# Mutating a nanobody against a Pseudomonas helix-turn-helix regulator

The target is a helix-turn-helix transcriptional regulator from Pseudomonas.

Target sequence: MKNNQCKAARALLGWSQTDLARESKASQRTIKNFEAGRVEPRQLTLLALIGAFERQGVVMLASGGVDFAAGRVEEGGEL

Starting nanobody, numbered sequentially along the chain: QVQLVESGGGLVQPGGSLRLSCAASGFTLRNKIVSWVRQAPGEGFEWVSSIFRAGLVLDGDSAKGRFTTSRDDAKNTLYLQMSNLQPEDTGVYYCATNLIGPDLGDASSWGQGTQVTVSS

The predicted pose of the binder on its target:
């Protein structure tokens, strides 16, 4: 995930950096520095950030953008 | 009826390669975050990698440069291609769904695991 994808995903959800920190359990300082391009977070931190977005149906695209998933299946698979 | 079944483990010599598989049933893998996790003998669990719904892969420190995670949507199967295996990679390898942080207790489902042993 790129820093600009993180900003875009927050904007799509109407989330502040504080909201993302709460949802991901990452520190707001880490989020702020990542989005400013000052640091690259540890991969476990990226897992937590992307996981918070994906719980809300937002996915990171290979194109470098973000979007809502077409659908969500939270319980058991489609048969 | 949700199941994850790991396979492809075995005994290899240092520098060897293995491909692990995780076959899912009862749900569609690409609709979930799917991860590889491992446990060395007498140790805690270690996150290996995750693949997200749109196909982004994150690798843990142990996987970078040596392991490749992929998903075959037609077969509903997750793969871990491991290369240049070392004794430190010995352990039980699990697949898990919806693992979203360092707290491995947050995963929704786990497989039974497949044993990887790297020994000369």
């Amino acid at each position: 995930m790129k820093n600009n994808q993180c900003k875009a995903a927050r904007a799509l959800l109407g989330w502040s950096q504080t909201d993302l920190a709460r949802e991901s359990k990452a520190s707001q300082r880490t989020i702020k520095n990542f989005e400013a391009g000052r640091v690259e977070p540890r991969q476990l931190t990226l897992l937590a950030l992307i996981g918070a977005f994906e719980r809300q149906g937002v996915v990171m695209l290979a194109s470098g953008g973000v979007d809502f998933a077409a659908g969500r299946v939270e319980e058991g698979g489609e048969l | 009826q949700v199941q994850l079944v790991e396979s492809g483990g075995g005994l290899v010599q240092p520098g060897g390669s293995l491909r692990l598989s995780c076959a899912a049933s009862g749900f569609t893998l690409r609709n979930k975050i799917v991860s590889w996790v491992r446990q060395a003998p007498g140790e805690g669990f270690e996150w290996v990698s995750s693949i997200f719904r749109a196909g982004l892969v994150l690798d843990g420190d142990s996987a970078k440069g040596r392991f490749t995670t992929s998903r075959d949507d037609a077969k509903n199967t997750l793969y871990l291609q491991m290369s240049n295996l070392q004794p430190e990679d010995t352990g039980v390898y699990y697949c898990a769904t919806n693992l979203i942080g360092p707290d491995l207790g947050d995963a929704s489902s786990w497989g039974q695991g497949t044993q990887v042993t790297v020994s000369s």

All structures and binding effects here are computed predictions, and experiments might show something different.

## R53L

The binder's R53, in CDR2, formed a salt bridge and backbone hydrogen bonds with target E54 and lay against E54 and V59. In a word, predicted binding with R53L was worse, and by a wide margin. No reliable pose emerged. Leucine has neither charge nor side-chain hydrogen-bond donors, so it probably left E54 without its partner.

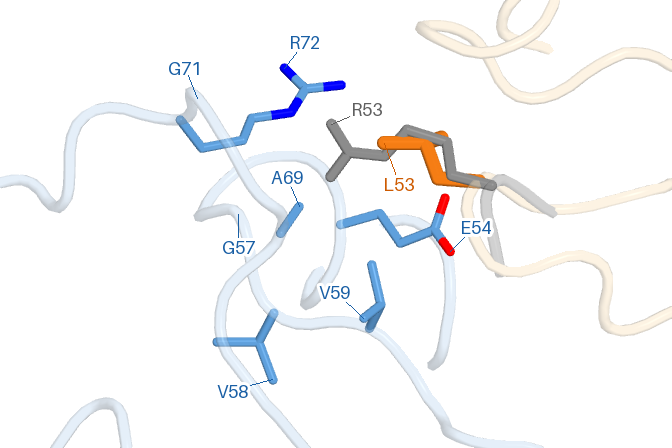
R53L near target E54 and V59, with the old side chain in gray, the new one in orange and target residues in blue. The close-ups each come from a single predicted structure, whose polar contacts are dashed; the text follows the consensus of the predictions, so the two can differ.

## L56I

The binder's L56, also in CDR2, rested on M60 in a target strand. For L56I, predicted binding pointed downward. Isoleucine still touched M60, so the contacts do not explain the drop, though branching nearer the backbone may have fitted less well.

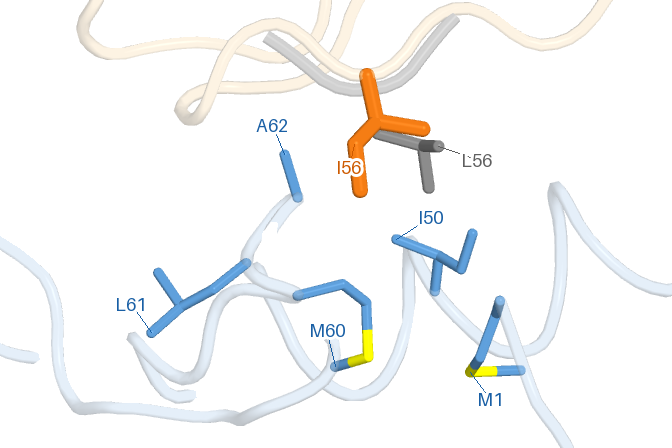
L56I with target M1, I50 and M60.

## D59N

The binder's D59, in CDR2, shared a backbone hydrogen bond with target Q43. D59N was predicted to leave binding about unchanged. Asparagine only grazed Q43, suggesting that neither that bond nor the negative charge mattered much.

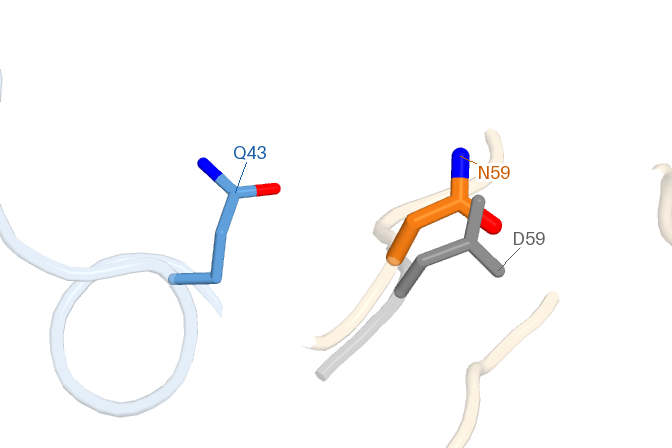
D59N beside target Q43.

## A54D

The binder's A54, in CDR2, sat against target V59. As a variant of the baseline, A54D was a far weaker binder in the predictions. It had no dependable pose. Aspartate probably brought unwelcome bulk and charge to a nonpolar spot near the target's acidic E54.

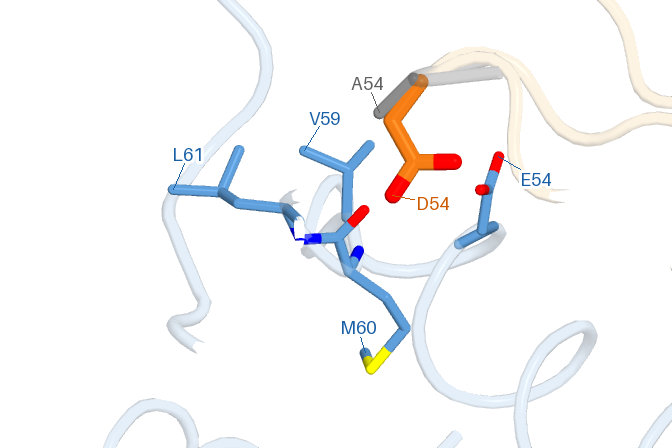
A54D laid onto the earlier design's pose, near target E54, V59 and M60.

## G101K

The binder's G101, in CDR3, lightly brushed target L47 and A48. One word for the predicted effect of G101K would be neutral. Lysine reached target K25, and binder K32 gained a salt bridge with target E78, while binder L58 lost target I50. These changes may have offset one another.

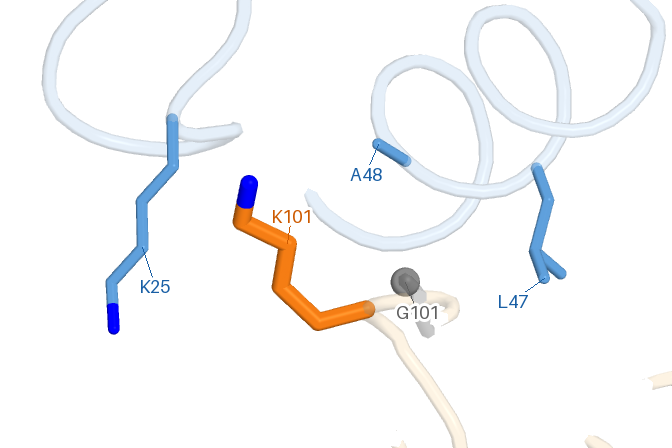
G101K with target K25, L47 and A48.

## L56W

This mutant put tryptophan in place of the binder leucine that rested on target M60. Predicted binding went steeply downward. The complex could not be modelled with confidence, perhaps because the rigid double ring did not fit the leucine's space.

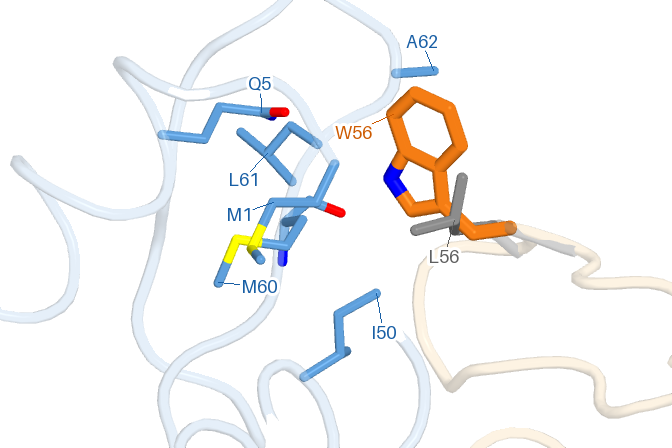
L56W with target M1, I50 and M60.

## L58G

The binder's L58, in CDR2, nestled against L46, L47 and I50 on a target helix. L58G was predicted to weaken binding. Glycine barely reached target Q43 and L47, and the pose shifted. Binder I33, A54 and I100 found new contacts, but the R53 salt bridge went, as did W47's contact with target Q43 and L56's with target M60. The leucine probably both covered a hydrophobic patch and held the binder in register.

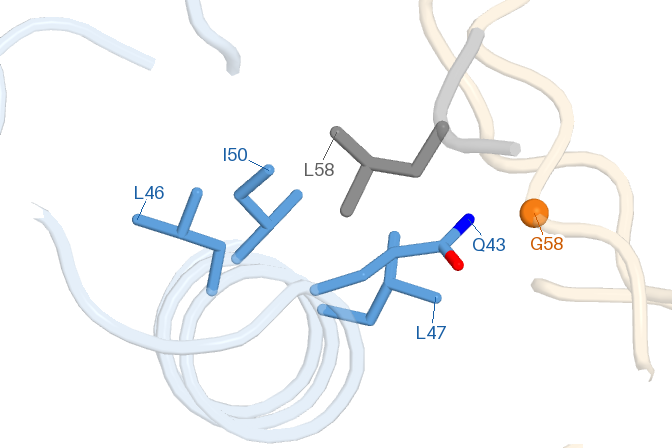
L58G with target Q43, L46, L47 and I50.

## R53K

Lysine kept the positive charge of binder R53, the salt-bridge partner of target E54. Relative to the baseline, R53K was predicted to be a far weaker binder. As with leucine, there was no trustworthy pose. Charge alone therefore seemed insufficient: arginine's longer reach and flat guanidinium group can support several hydrogen bonds at once.

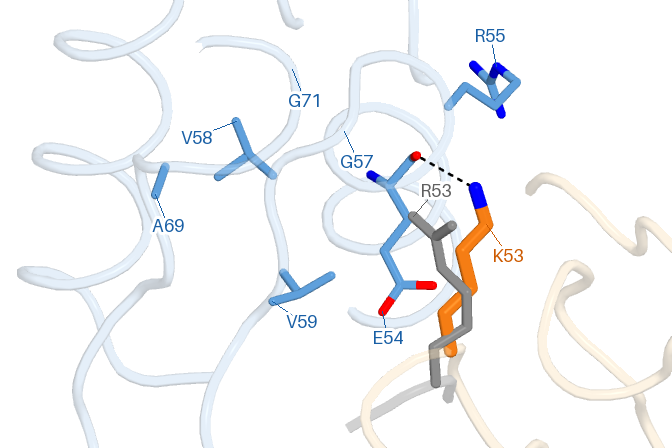
R53K with target E54, V59 and G71.

## F52W

The binder's F52, in CDR2, lay across L47, I50 and E54 on the target helix. In short, the prediction for F52W was much worse. No convincing pose was found, suggesting that the larger ring overfilled the site.

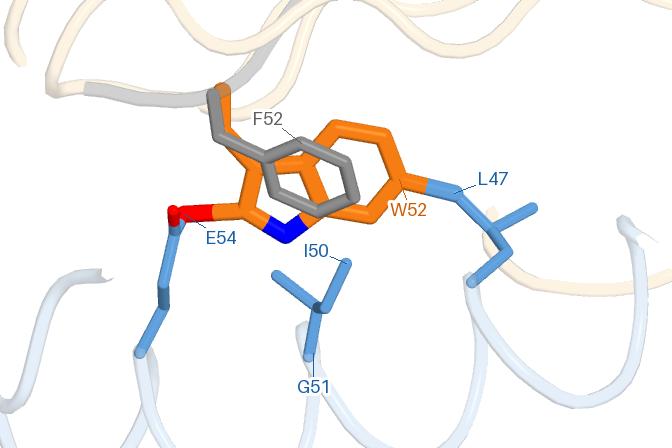
F52W with target L47, I50, G51 and E54.

## F52Y

Tyrosine added a single hydroxyl to the same binder ring over target L47, I50 and E54. The direction of predicted binding was sharply downward. Again the pose was uncertain. There may have been no room for the hydroxyl, or no partner to repay its burial.

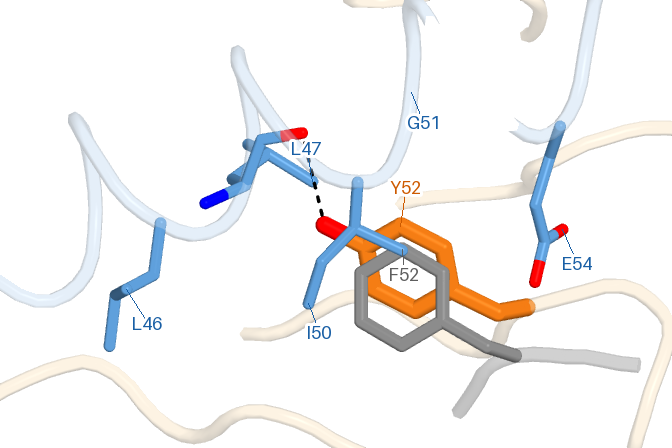
F52Y with target L46, L47, I50 and E54.

## T28P

The binder's T28, in CDR1, had no lasting contact with the target. T28P was predicted to strengthen binding and became the baseline. Proline made no steady contact either, so the contacts offer no explanation. Its ring restricts the backbone and might have steadied the loop in a useful shape.

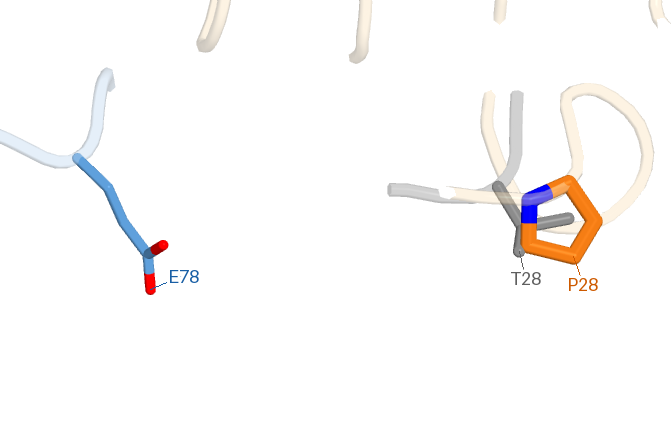
T28P with target E78.

## F52I

Isoleucine replaced the binder ring that spanned target L47, I50 and E54. Against the new baseline, F52I was a much weaker binder in the model. It touched target I50 and M60 in a shifted pose. Binder R53 lost its salt bridge and its hydrogen bond to the target E54 backbone, and binder A54 left target V59. The ring had probably helped position its neighbours.

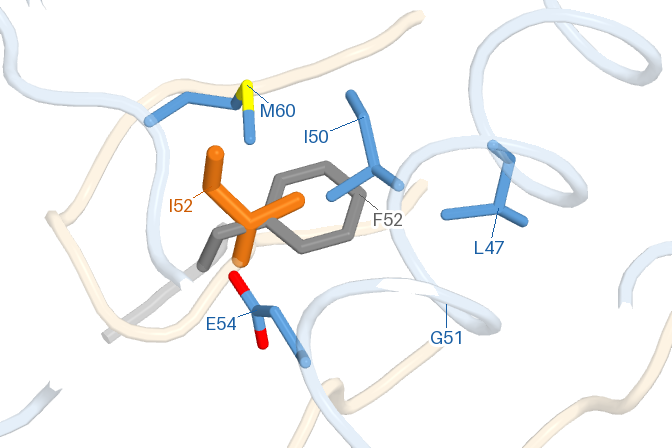
F52I with target L47, I50, E54 and M60.

## G101R

Arginine replaced the binder glycine that skimmed target L47 and A48. Summed up in a word, predicted binding was better, and T28P+G101R became the baseline. R101 only grazed target S24 and K25, but neighbouring binder P102 gained a contact with target L47. The benefit may have come from how CDR3 settled. Since lysine had been neutral on the earlier baseline, positive charge alone was an unlikely explanation.

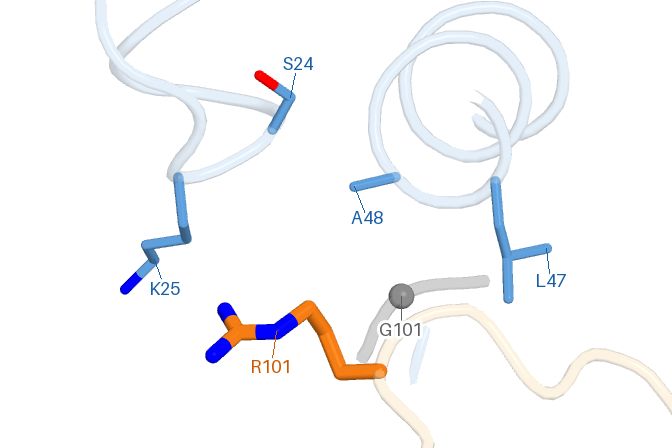
G101R with target S24, K25, L47 and A48.

## R101E

This mutation reversed the charge of binder R101, which lay loosely beside target S24 and K25. The predicted trend in binding was downward. Glutamate leaned on K25 and formed a salt bridge with it, so the contacts do not account for the loss. Exposed salt bridges often contribute little because they compete with water.

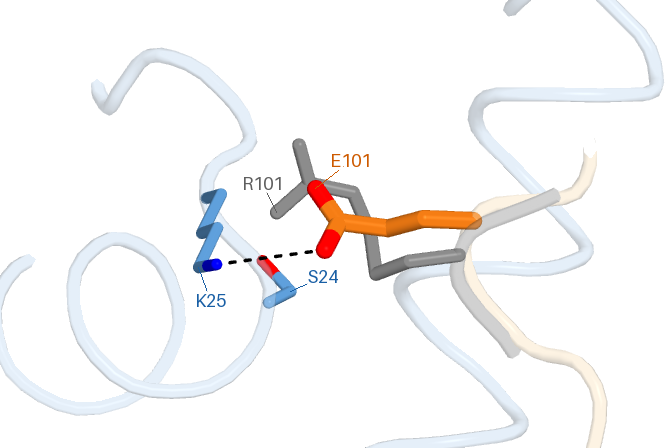
R101E with target S24 and K25.

## L56F

In this baseline, binder L56 touched both M1 and M60 of the target. L56F was predicted to weaken binding greatly. The ring met target I50 instead of the methionines, and a new salt bridge between binder D106 and target R55 did not compensate. Together with isoleucine and tryptophan, this suggested a site that favored leucine's particular shape.

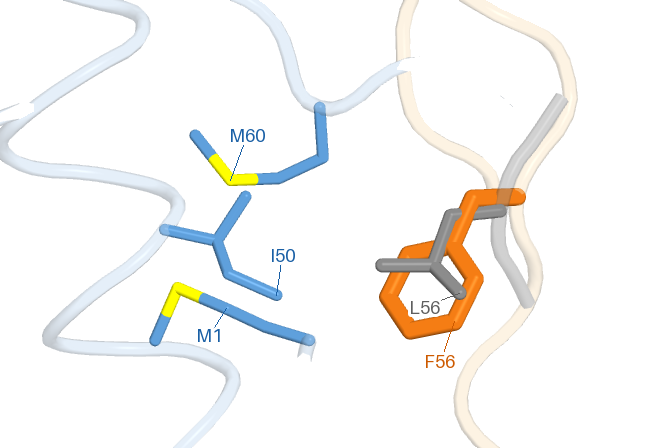
L56F with target M1, I50 and M60.

## S108E

The binder's S108, in CDR3, made only glancing contact with target G76. S108E was predicted to bind about as well as the baseline and was not carried forward. Glutamate found no steady partner. Binder R53 and N98 lost target V73, and binder L58 lost target I50, suggesting that these contacts were individually dispensable.

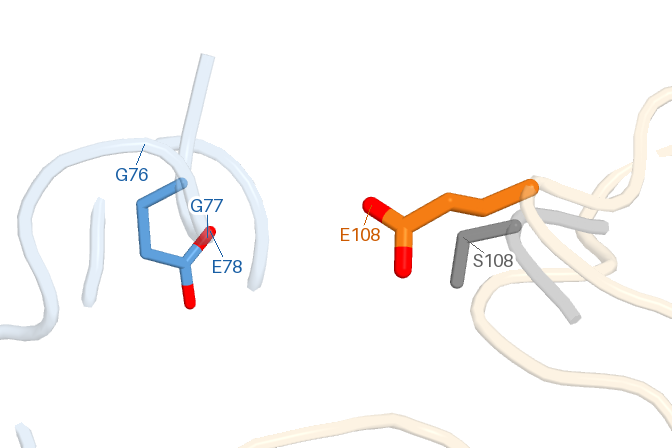
S108E with target G76, G77 and E78.

## P102I

The binder's P102, in CDR3, sat on target L44 and L47. The short verdict on P102I was far worse predicted binding. Isoleucine scarcely touched L44 and no longer met L47. Proline probably supplied both a compact nonpolar surface and the backbone bend that presented it.

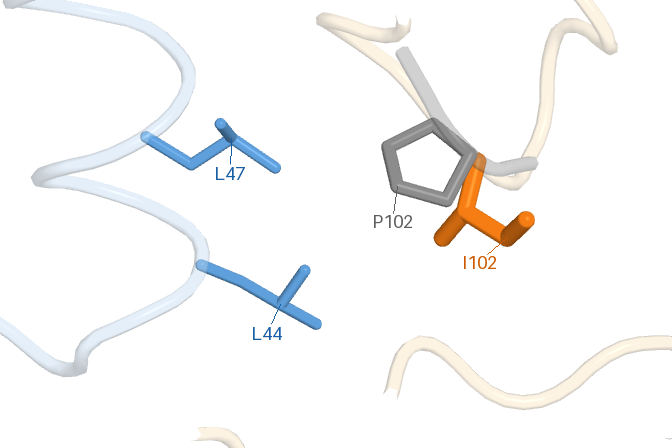
P102I with target L44 and L47.

## F52L

Leucine took the place of binder F52 over target L47, I50 and E54. Predicted binding headed far downward. Leucine kept only I50, and the pose moved. Binder I33 picked up target L47 and I50, and binder S50 met target L47, but binder R53 lost its salt bridge and its links to target G71 and V73. As with isoleucine, hydrophobicity apparently could not substitute for the flat ring.

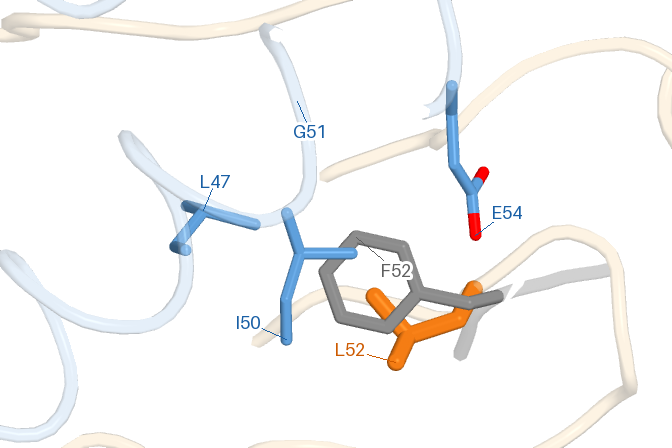
F52L with target L47, I50, G51 and E54.

## A54F

Phenylalanine replaced the small binder alanine against target V59. A54F was predicted to weaken binding severely. The ring touched target V59 and A69, but the pose shifted: binder I33 left target E54, and binder R53 lost target V59 and its hydrogen bond to G71. As with aspartate, the side chain was probably too large.

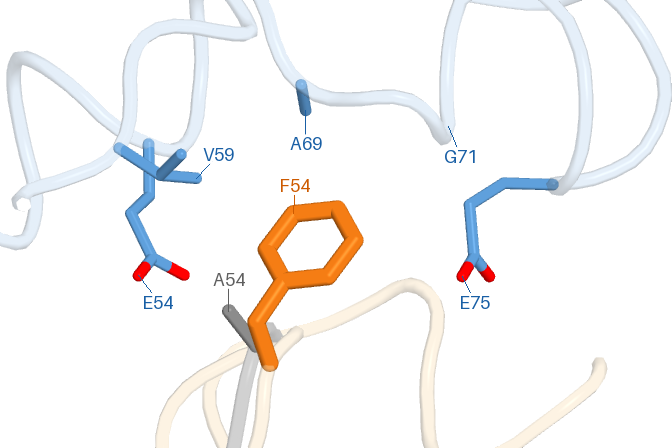
A54F with the old binder laid onto the new pose, near target E54, V59, A69 and G71.

## The final design

The best design was T28P+G101R, with a confidently modelled interface and far better predicted binding than the start.

Final sequence: QVQLVESGGGLVQPGGSLRLSCAASGFPLRNKIVSWVRQAPGEGFEWVSSIFRAGLVLDGDSAKGRFTTSRDDAKNTLYLQMSNLQPEDTGVYYCATNLIRPDLGDASSWGQGTQVTVSS

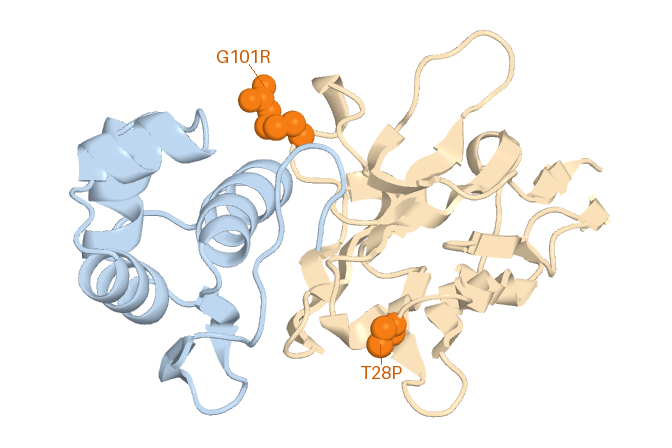
The whole final complex, with the target in pale blue, the binder in pale orange and the side chains that differ from the start as orange spheres.

## What this target wants from a binder

The predictions favor nonpolar cover for the target helix around L44, L47 and I50, with a precise polar anchor at target E54. In the binder, that means phenylalanine at 52, leucine at 58 and proline at 102 on the helix, and arginine at 53 to pair with E54 and hydrogen-bond to the backbone of E54 and G71. They also favor a small alanine at binder 54 against target V59, and leucine at binder 56 against target M1 and M60. Binder I33, W47, N98 and I100 contacted the target too, but were never varied.

The predictions argue against substitutions at binder 52, 53 and 56, even conservative ones, against bulk at 54, and against removing the side chain at 58. They tolerated asparagine at 59 and glutamate at 108. The predicted gains came outside the tightly fitted core, from proline at 28 and arginine at 101, where glutamate is best avoided despite its extra salt bridge.